User: The target is the bacterial ATP-dependent Clp protease adaptor ClpS.
Target sequence: MARGRMDGMTERPEGQTGPRKSGPRVDRPWKVILYNDDVHKFEDVVRQVRKATGFSLLRAMEITYVAHNVGEAVVYEGAFIDCVQVADELRKAGLSARIFG
Starting binder: MSKKEREKIVRFMIEIIKDLIKMYPIYLEKDPKEAIKFLEFLIEAAEELKKIADKDQRKELKEIIKFLKKELKEVKKKLQ

The predicted pose of the binder on its target:
């Protein structure tokens, strides 16, 4: 694909009656929800959240604490493809995660 | 981030650490090796939090870390 002819990241025109749209919808970001479980140790879940998201220890700990005490927590919010990657990493670790949008 | 907002965040995280410390006796009863891992995790978290804490909050965190390190030393001695 000649995305090098798109202007966004690489761009050029392909008919121009209005602004080109190339990204996910901006009016509603996607979310990954992590659910509590009684199988994994708290600190192991924190480690997996850090691995999946790249978040700091403290941010991952906050997220994990909310999932633990409330039953669920938003782990990640953003583009669908990024949410898929985060959810996939969490599921590979045996954690319960779902994507909502 | 304002200084007031940071102080609130650090206070919240300190309370999380204190709440998690309540789990330590349960870990210790079930498996001292897991209790060691849990204490090491809490120490790391408290040390990271100390980096962004104000003077009074750092003093509180230093006392928490002192307690955790003492417990870690005692559990490790039992496993020798």
């Amino acid at each position: 694909m000649a995305r090098g002819r798109m202007d966004g990241m690489t761009e050029r025109p392909e008919g121009q009656t209005g602004p080109r749209k190339s990204g996910p919808r901006v009016d509603r970001p996607w979310k990954v929800i992590l659910y509590n479980d009684d199988v994994h140790k708290f600190e192991d879940v924190v480690r997996q959240v850090r691995k999946a998201t790249g978040f700091s220890l403290l941010r991952a700990m906050e997220i994990t604490y909310v999932a633990h005490n409330v039953g669920e927590a938003v782990v990640y919010e953003g583009a669908f493809i990024d949410c898929v990657q985060v959810a996939d990493e969490l599921r590979k670790a045996g954690l319960s995660a779902r994507i909502f949008g | 981030m304002s200084k007031k907002e940071r102080e609130k965040i650090v206070r919240f995280m300190i309370e999380i650490i204190k709440d998690l410390i309540k789990m330590y006796p349960i870990y210790l009863e079930k498996d001292p090796k897991e209790a060691i891992k849990f204490l090491e995790f809490l120490i790391e978290a408290a040390e990271e939090l100390k980096k962004i804490a104000d003077k009074d909050q750092r003093k509180e965190l230093k006392e928490i870390i002192k307690f955790l390190k003492k417990e870690l030393k005692e559990v490790k001695k039992k496993l020798q």

Advisor: All structures and binding effects here are computational predictions, with no experimental measurements behind them.

User: What does E44V/E48W do to the binder?

Advisor: Predicted binding is far weaker than for the starting design, which remains the reference, the best design so far. On binder helix 2, E44 and E48 rest against target L57 and L58, respectively. V44 only grazes its leucine, W48 finds no stable partner, and binder M13 loses target E62. Greater hydrophobicity brings no better packing here.

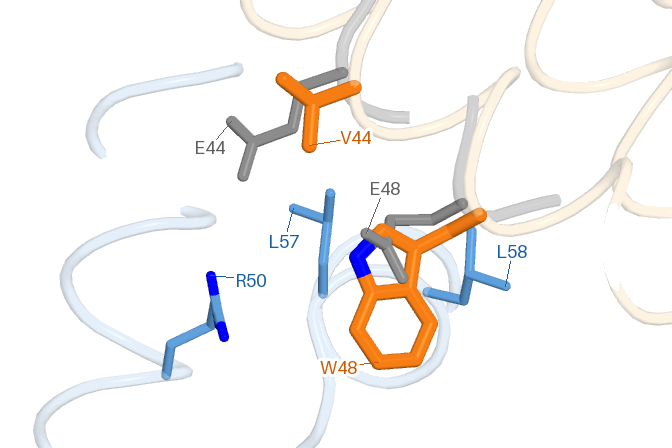
E44V/E48W near target R50, L57 and L58, with old side chains gray, new ones orange and target residues blue. The close-ups each come from a single predicted structure, whose polar contacts are dashed; the text goes by what most predictions agree on, which may be fewer bonds.

User: What about E34Q/F38M?

Advisor: It ranks far worse. On binder helix 2, Q34 hydrogen-bonds to target E43, removing a close pairing of negative charges, while position 38 only brushes that glutamate before and after. Binder M13 loses target E62, but these contacts hardly explain so large a drop.

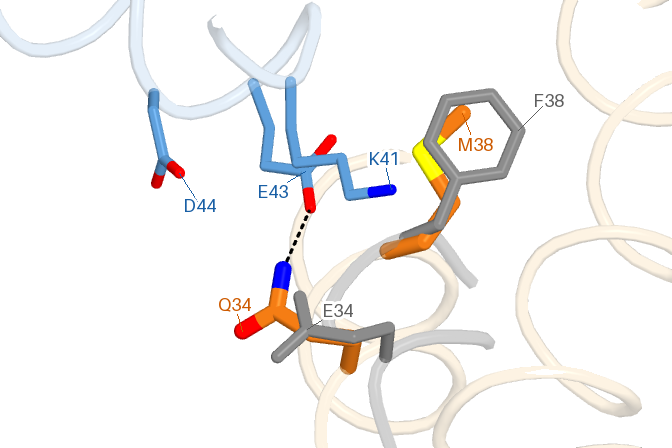
E34Q/F38M beside target K41, E43 and D44.

User: And K30A/V75T?

Advisor: Predicted affinity decreases. Neither position, on binder helices 1 and 3, makes lasting contact with the target in either design, so the interface offers no explanation.

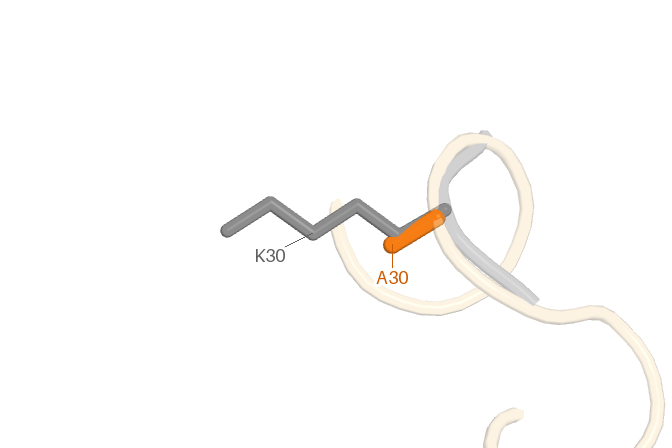
K30A, with the old binder overlaid on the new pose and no target residue near enough to draw.

User: How does Y27D/F41N fare?

Advisor: It is predicted to bind far more weakly. In the reference, Y27 on binder helix 1 lies against target K41 and hydrogen-bonds to target E43. Binder F41, on helix 2, nestles among target F42, E43, V46, L57 and M61. The variant cannot be placed reliably on the target, plausibly because small polar groups cannot replace the packing of these rings.

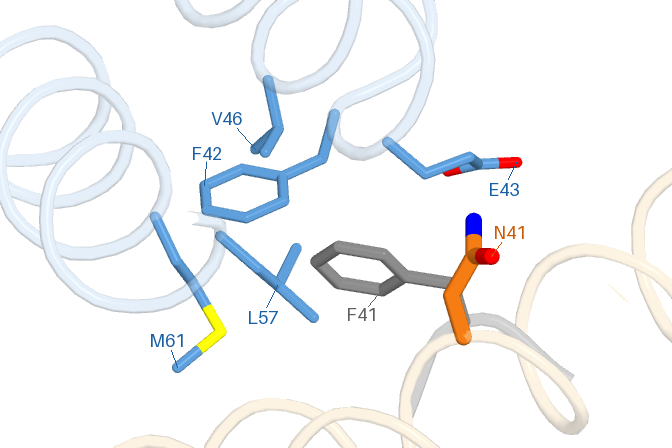
F41N laid onto the earlier pose, among target F42, E43, V46, L57 and M61.

User: What happens with M13N/F41H?

Advisor: It ranks far worse. The binder adopts a different pose. Its helix 1 residue M13 normally touches target L58 and E62, whereas N13 meets target F80, I81 and V84. Binder H41 lies by target R28, P29, W30 and G101, hydrogen-bonding to W30 and the R28 backbone. The more polar pair probably suits the original, largely hydrophobic patch poorly.

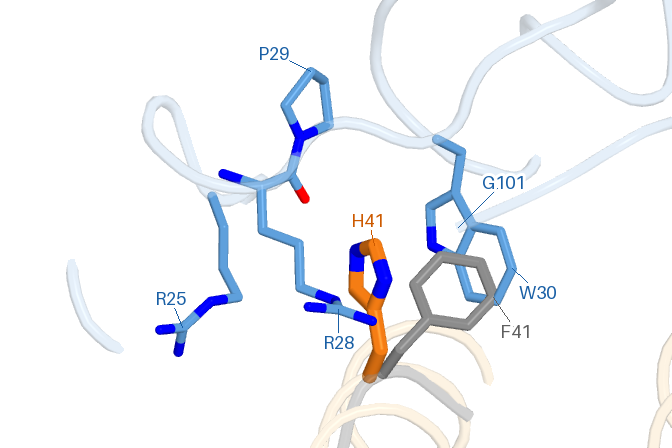
F41H near target R28, P29, W30 and G101, with the old binder overlaid on the new pose.

User: What does E34D/L49A do?

Advisor: Predicted binding is stronger, and this variant becomes the reference. Both substitutions lie on binder helix 2. Where E34 sits near the like charge of target E43, the shorter D34 packs against target K41 and forms a salt bridge with it. A49 keeps little of the leucine's contact with target L58. Binder F12 also gains target Y65, while binder F41 loses target L57. The charge pairing is a plausible cause, though neither substitution is tested alone.

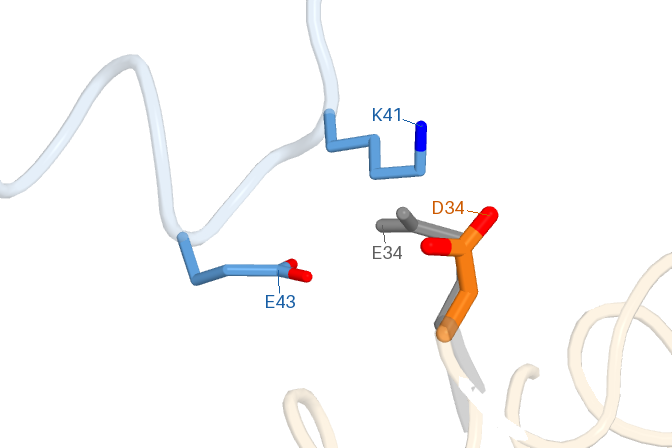
E34D beside target K41 and E43.

User: How about M13E/L20D?

Advisor: Predicted affinity decreases sharply. On helix 1 of the reference, M13 contacts target L58, M61 and E62, and binder L20 contacts target F42. The variant has no dependable pose. Burying carboxylates against this greasy surface is probably costly, and target E62 may repel them too.

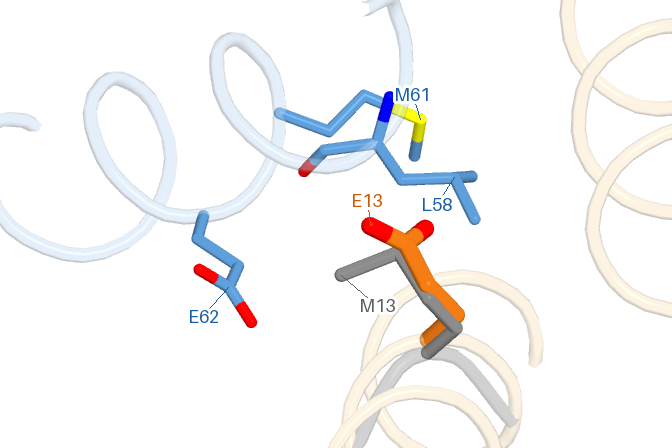
M13E laid onto the earlier pose, near target L58, M61 and E62.

User: And K8A/I9F?

Advisor: This pair is predicted to boost binding, and joins E34D/L49A in the reference. On binder helix 1, I9 only skims target L58 and E62, whereas the larger F9 settles against L58. Binder I16 and I17 gain target M61, and binder F41 regains target L57. Position 8 has no stable target contact either way, so the ring seems the likelier contributor, though its effect is not isolated.

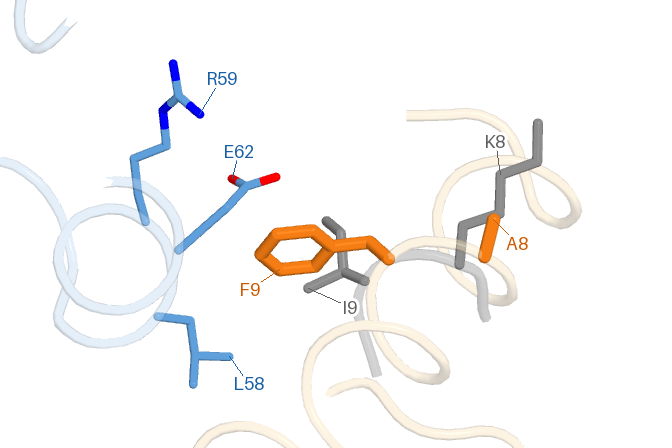
K8A/I9F near target L58, R59 and E62.

User: What comes of E48D/K77A?

Advisor: Predicted binding is about the same, so the reference stays. Binder D48 keeps the glutamate's charge and its contact with target L58, suggesting that a shorter acid suffices. Position 77, on binder helix 3, does not engage the target in either form.

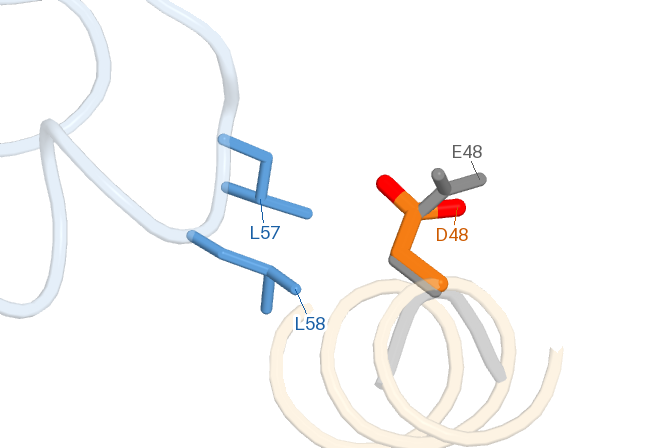
E48D beside target L57 and L58.

User: What about E15F/L28K?

Advisor: It ranks about level with the reference and is not kept. On binder helix 1, F15 reaches target Y65, where E15 has no steady partner, and position 28 stays unengaged. Binder K37 also gains a salt bridge to target D44. Added contacts do not necessarily raise predicted affinity.

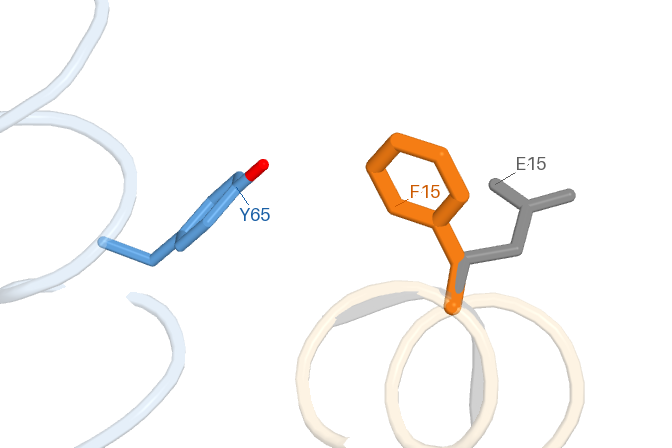
E15F beside target Y65.

User: How does I16V/L20R compare?

Advisor: Predicted affinity is essentially unchanged, and the reference holds. On binder helix 1, V16 preserves the contacts with target M61 and Y65, and R20 the one with target F42. Arginine's long hydrocarbon stem may stand in for leucine in a way aspartate cannot. Binder F9 gains target E62 and binder E44 forms a salt bridge with target R50, while binder I17 loses target M61.

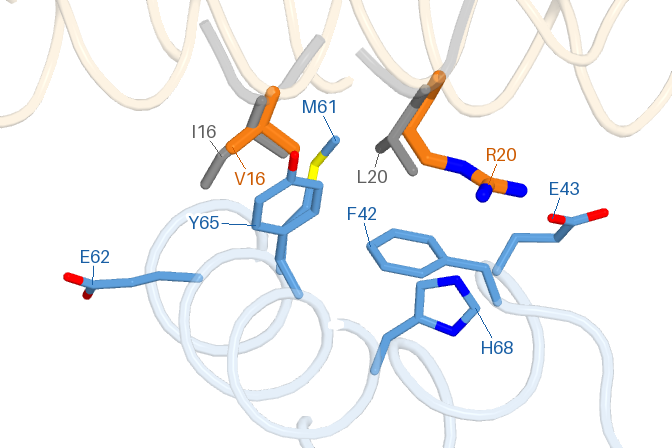
I16V/L20R near target F42, M61 and Y65.

User: What does E44F/E48V do?

Advisor: It is predicted to diminish binding greatly. Binder F44 still lies against target L57, and binder V48 touches target L57 as well as L58, so lost packing is no explanation. As with E44V/E48W, two acids become hydrophobic residues, which hints that charge or polarity matters at one or both positions.

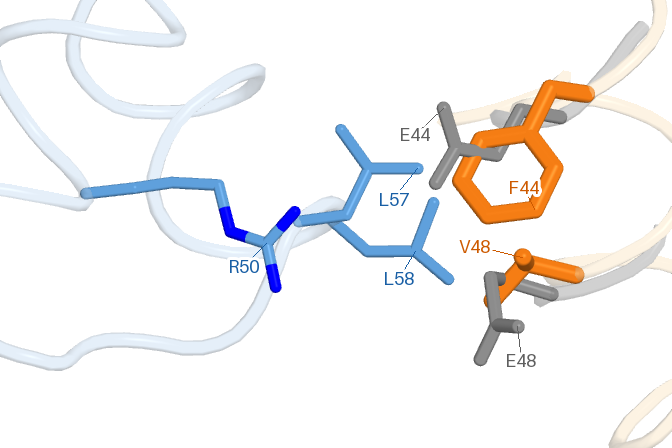
E44F/E48V near target R50, L57 and L58.

User: And A45G/A46S?

Advisor: It ranks about the same, leaving the reference in place. On binder helix 2, A45 presses against target M61, while G45 only brushes target L57, L58 and M61. Position 46 has no lasting contact either way. Target E62 trades binder M13 for F9, and target M61 loses binder I16 and I17. The methyl group at 45 appears dispensable.

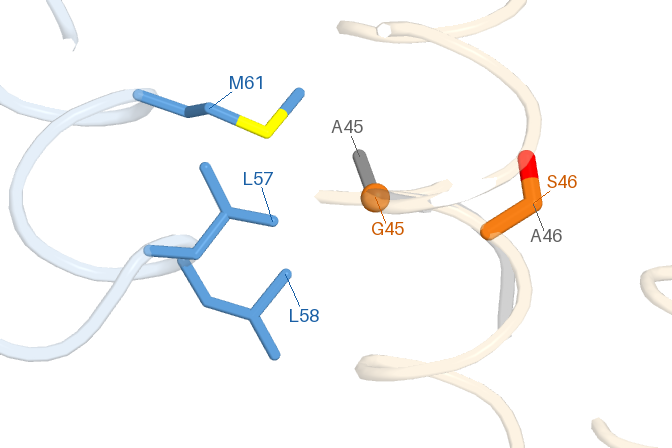
A45G/A46S near target L57, L58 and M61.

User: What happens with F38R/A45D?

Advisor: Predicted binding is much weaker. In the reference, binder F38 merely grazes target E43 and binder A45 faces target M61; the variant has no reliable placement. A carboxylate forced against methionine is a likely problem, although R38 may contribute.

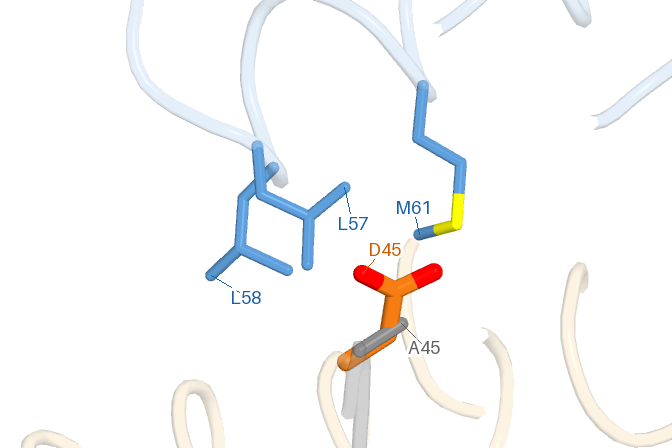
A45D laid onto the earlier pose, near target L57, L58 and M61.

User: How does F38H/F41K fare?

Advisor: It ranks far worse. The pose changes, and binder H38 makes no stable contact. Binder K41 leaves the phenylalanine's site for target R28, W30 and G101, hydrogen-bonding to the backbone of target R28 and P29 despite the arginine's like charge. Lysine presumably fits the original hydrophobic site poorly.

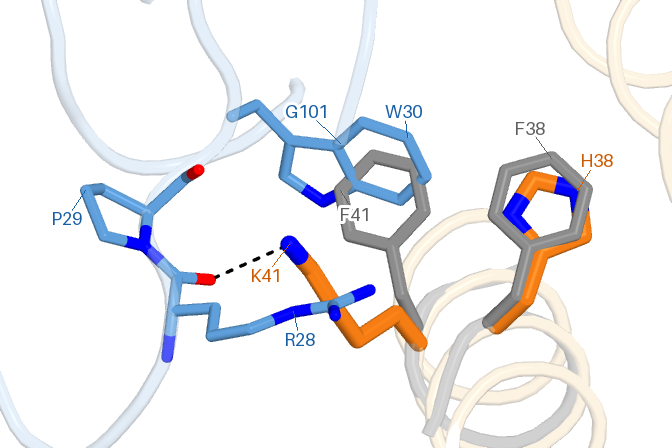
F38H/F41K near target R28, P29, W30 and G101, with the old binder overlaid on the new pose.

User: What about D34V/F41L?

Advisor: It is predicted to bind more weakly. Binder V34 still touches target K41 but cannot form the salt bridge. Binder L41 retains target F42, E43, V46 and M61 but misses L57. Binder L20 and F38 gain target Y65 and F42, respectively, while binder M13 and I16 lose target E62 and M61, and binder Y27 loses its hydrogen bond to target E43. Leucine seems to preserve the site better than the polar replacements, but either substitution could cause the decline.

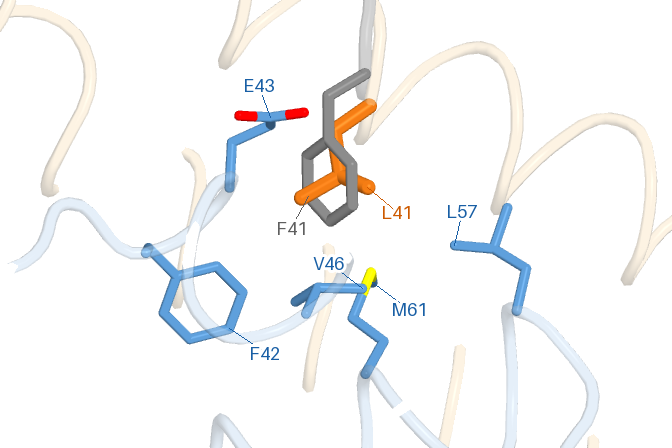
F41L among target F42, E43, V46, L57 and M61.

User: Which design is best overall?

Advisor: The one carrying K8A/I9F/E34D/L49A, which ranks far better than the start and has a confidently predicted interface.
Final binder: MSKKEREAFVRFMIEIIKDLIKMYPIYLEKDPKDAIKFLEFLIEAAEEAKKIADKDQRKELKEIIKFLKKELKEVKKKLQ

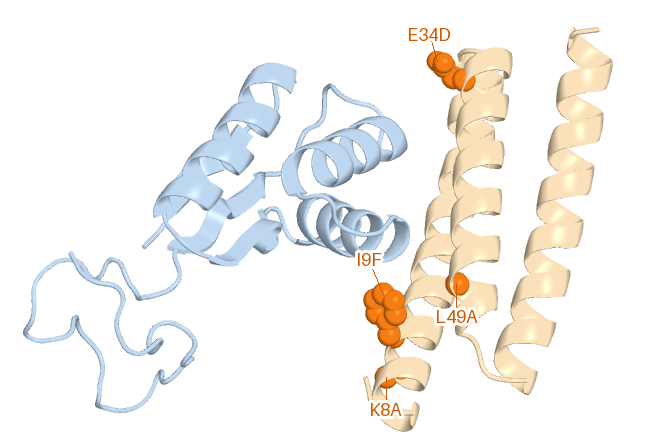
The final complex, with the target pale blue, the binder pale orange and side chains that differ from the start as orange spheres.

User: What does this target want from a binder?

Advisor: The predictions favor a hydrophobic face, spread over two helices, that covers target F42, V46, L57, L58, M61 and Y65. Binder F41 is central, supported by aromatic F9 and F12 and nonpolar M13, I16, I17 and L20. Valine at 16 with arginine at 20 is tolerated, and position 45 suits a small, uncharged residue.

Around that face, they favor polar partners: binder D34 pairing with target K41, binder Y27 hydrogen-bonding to target E43 and the F42 backbone, and binder D19 hydrogen-bonding to target Y65. Acids suit binder positions 44 and 48, even though they lie against leucines.

They disfavor polar or charged residues at binder 13 and 41, aspartate at 20, 27 or 45, and making both 44 and 48 hydrophobic. Every variant that replaces binder F38 or removes the acid at 34 also ranks worse. Because all substitutions come in pairs, these preferences for single positions remain inferences.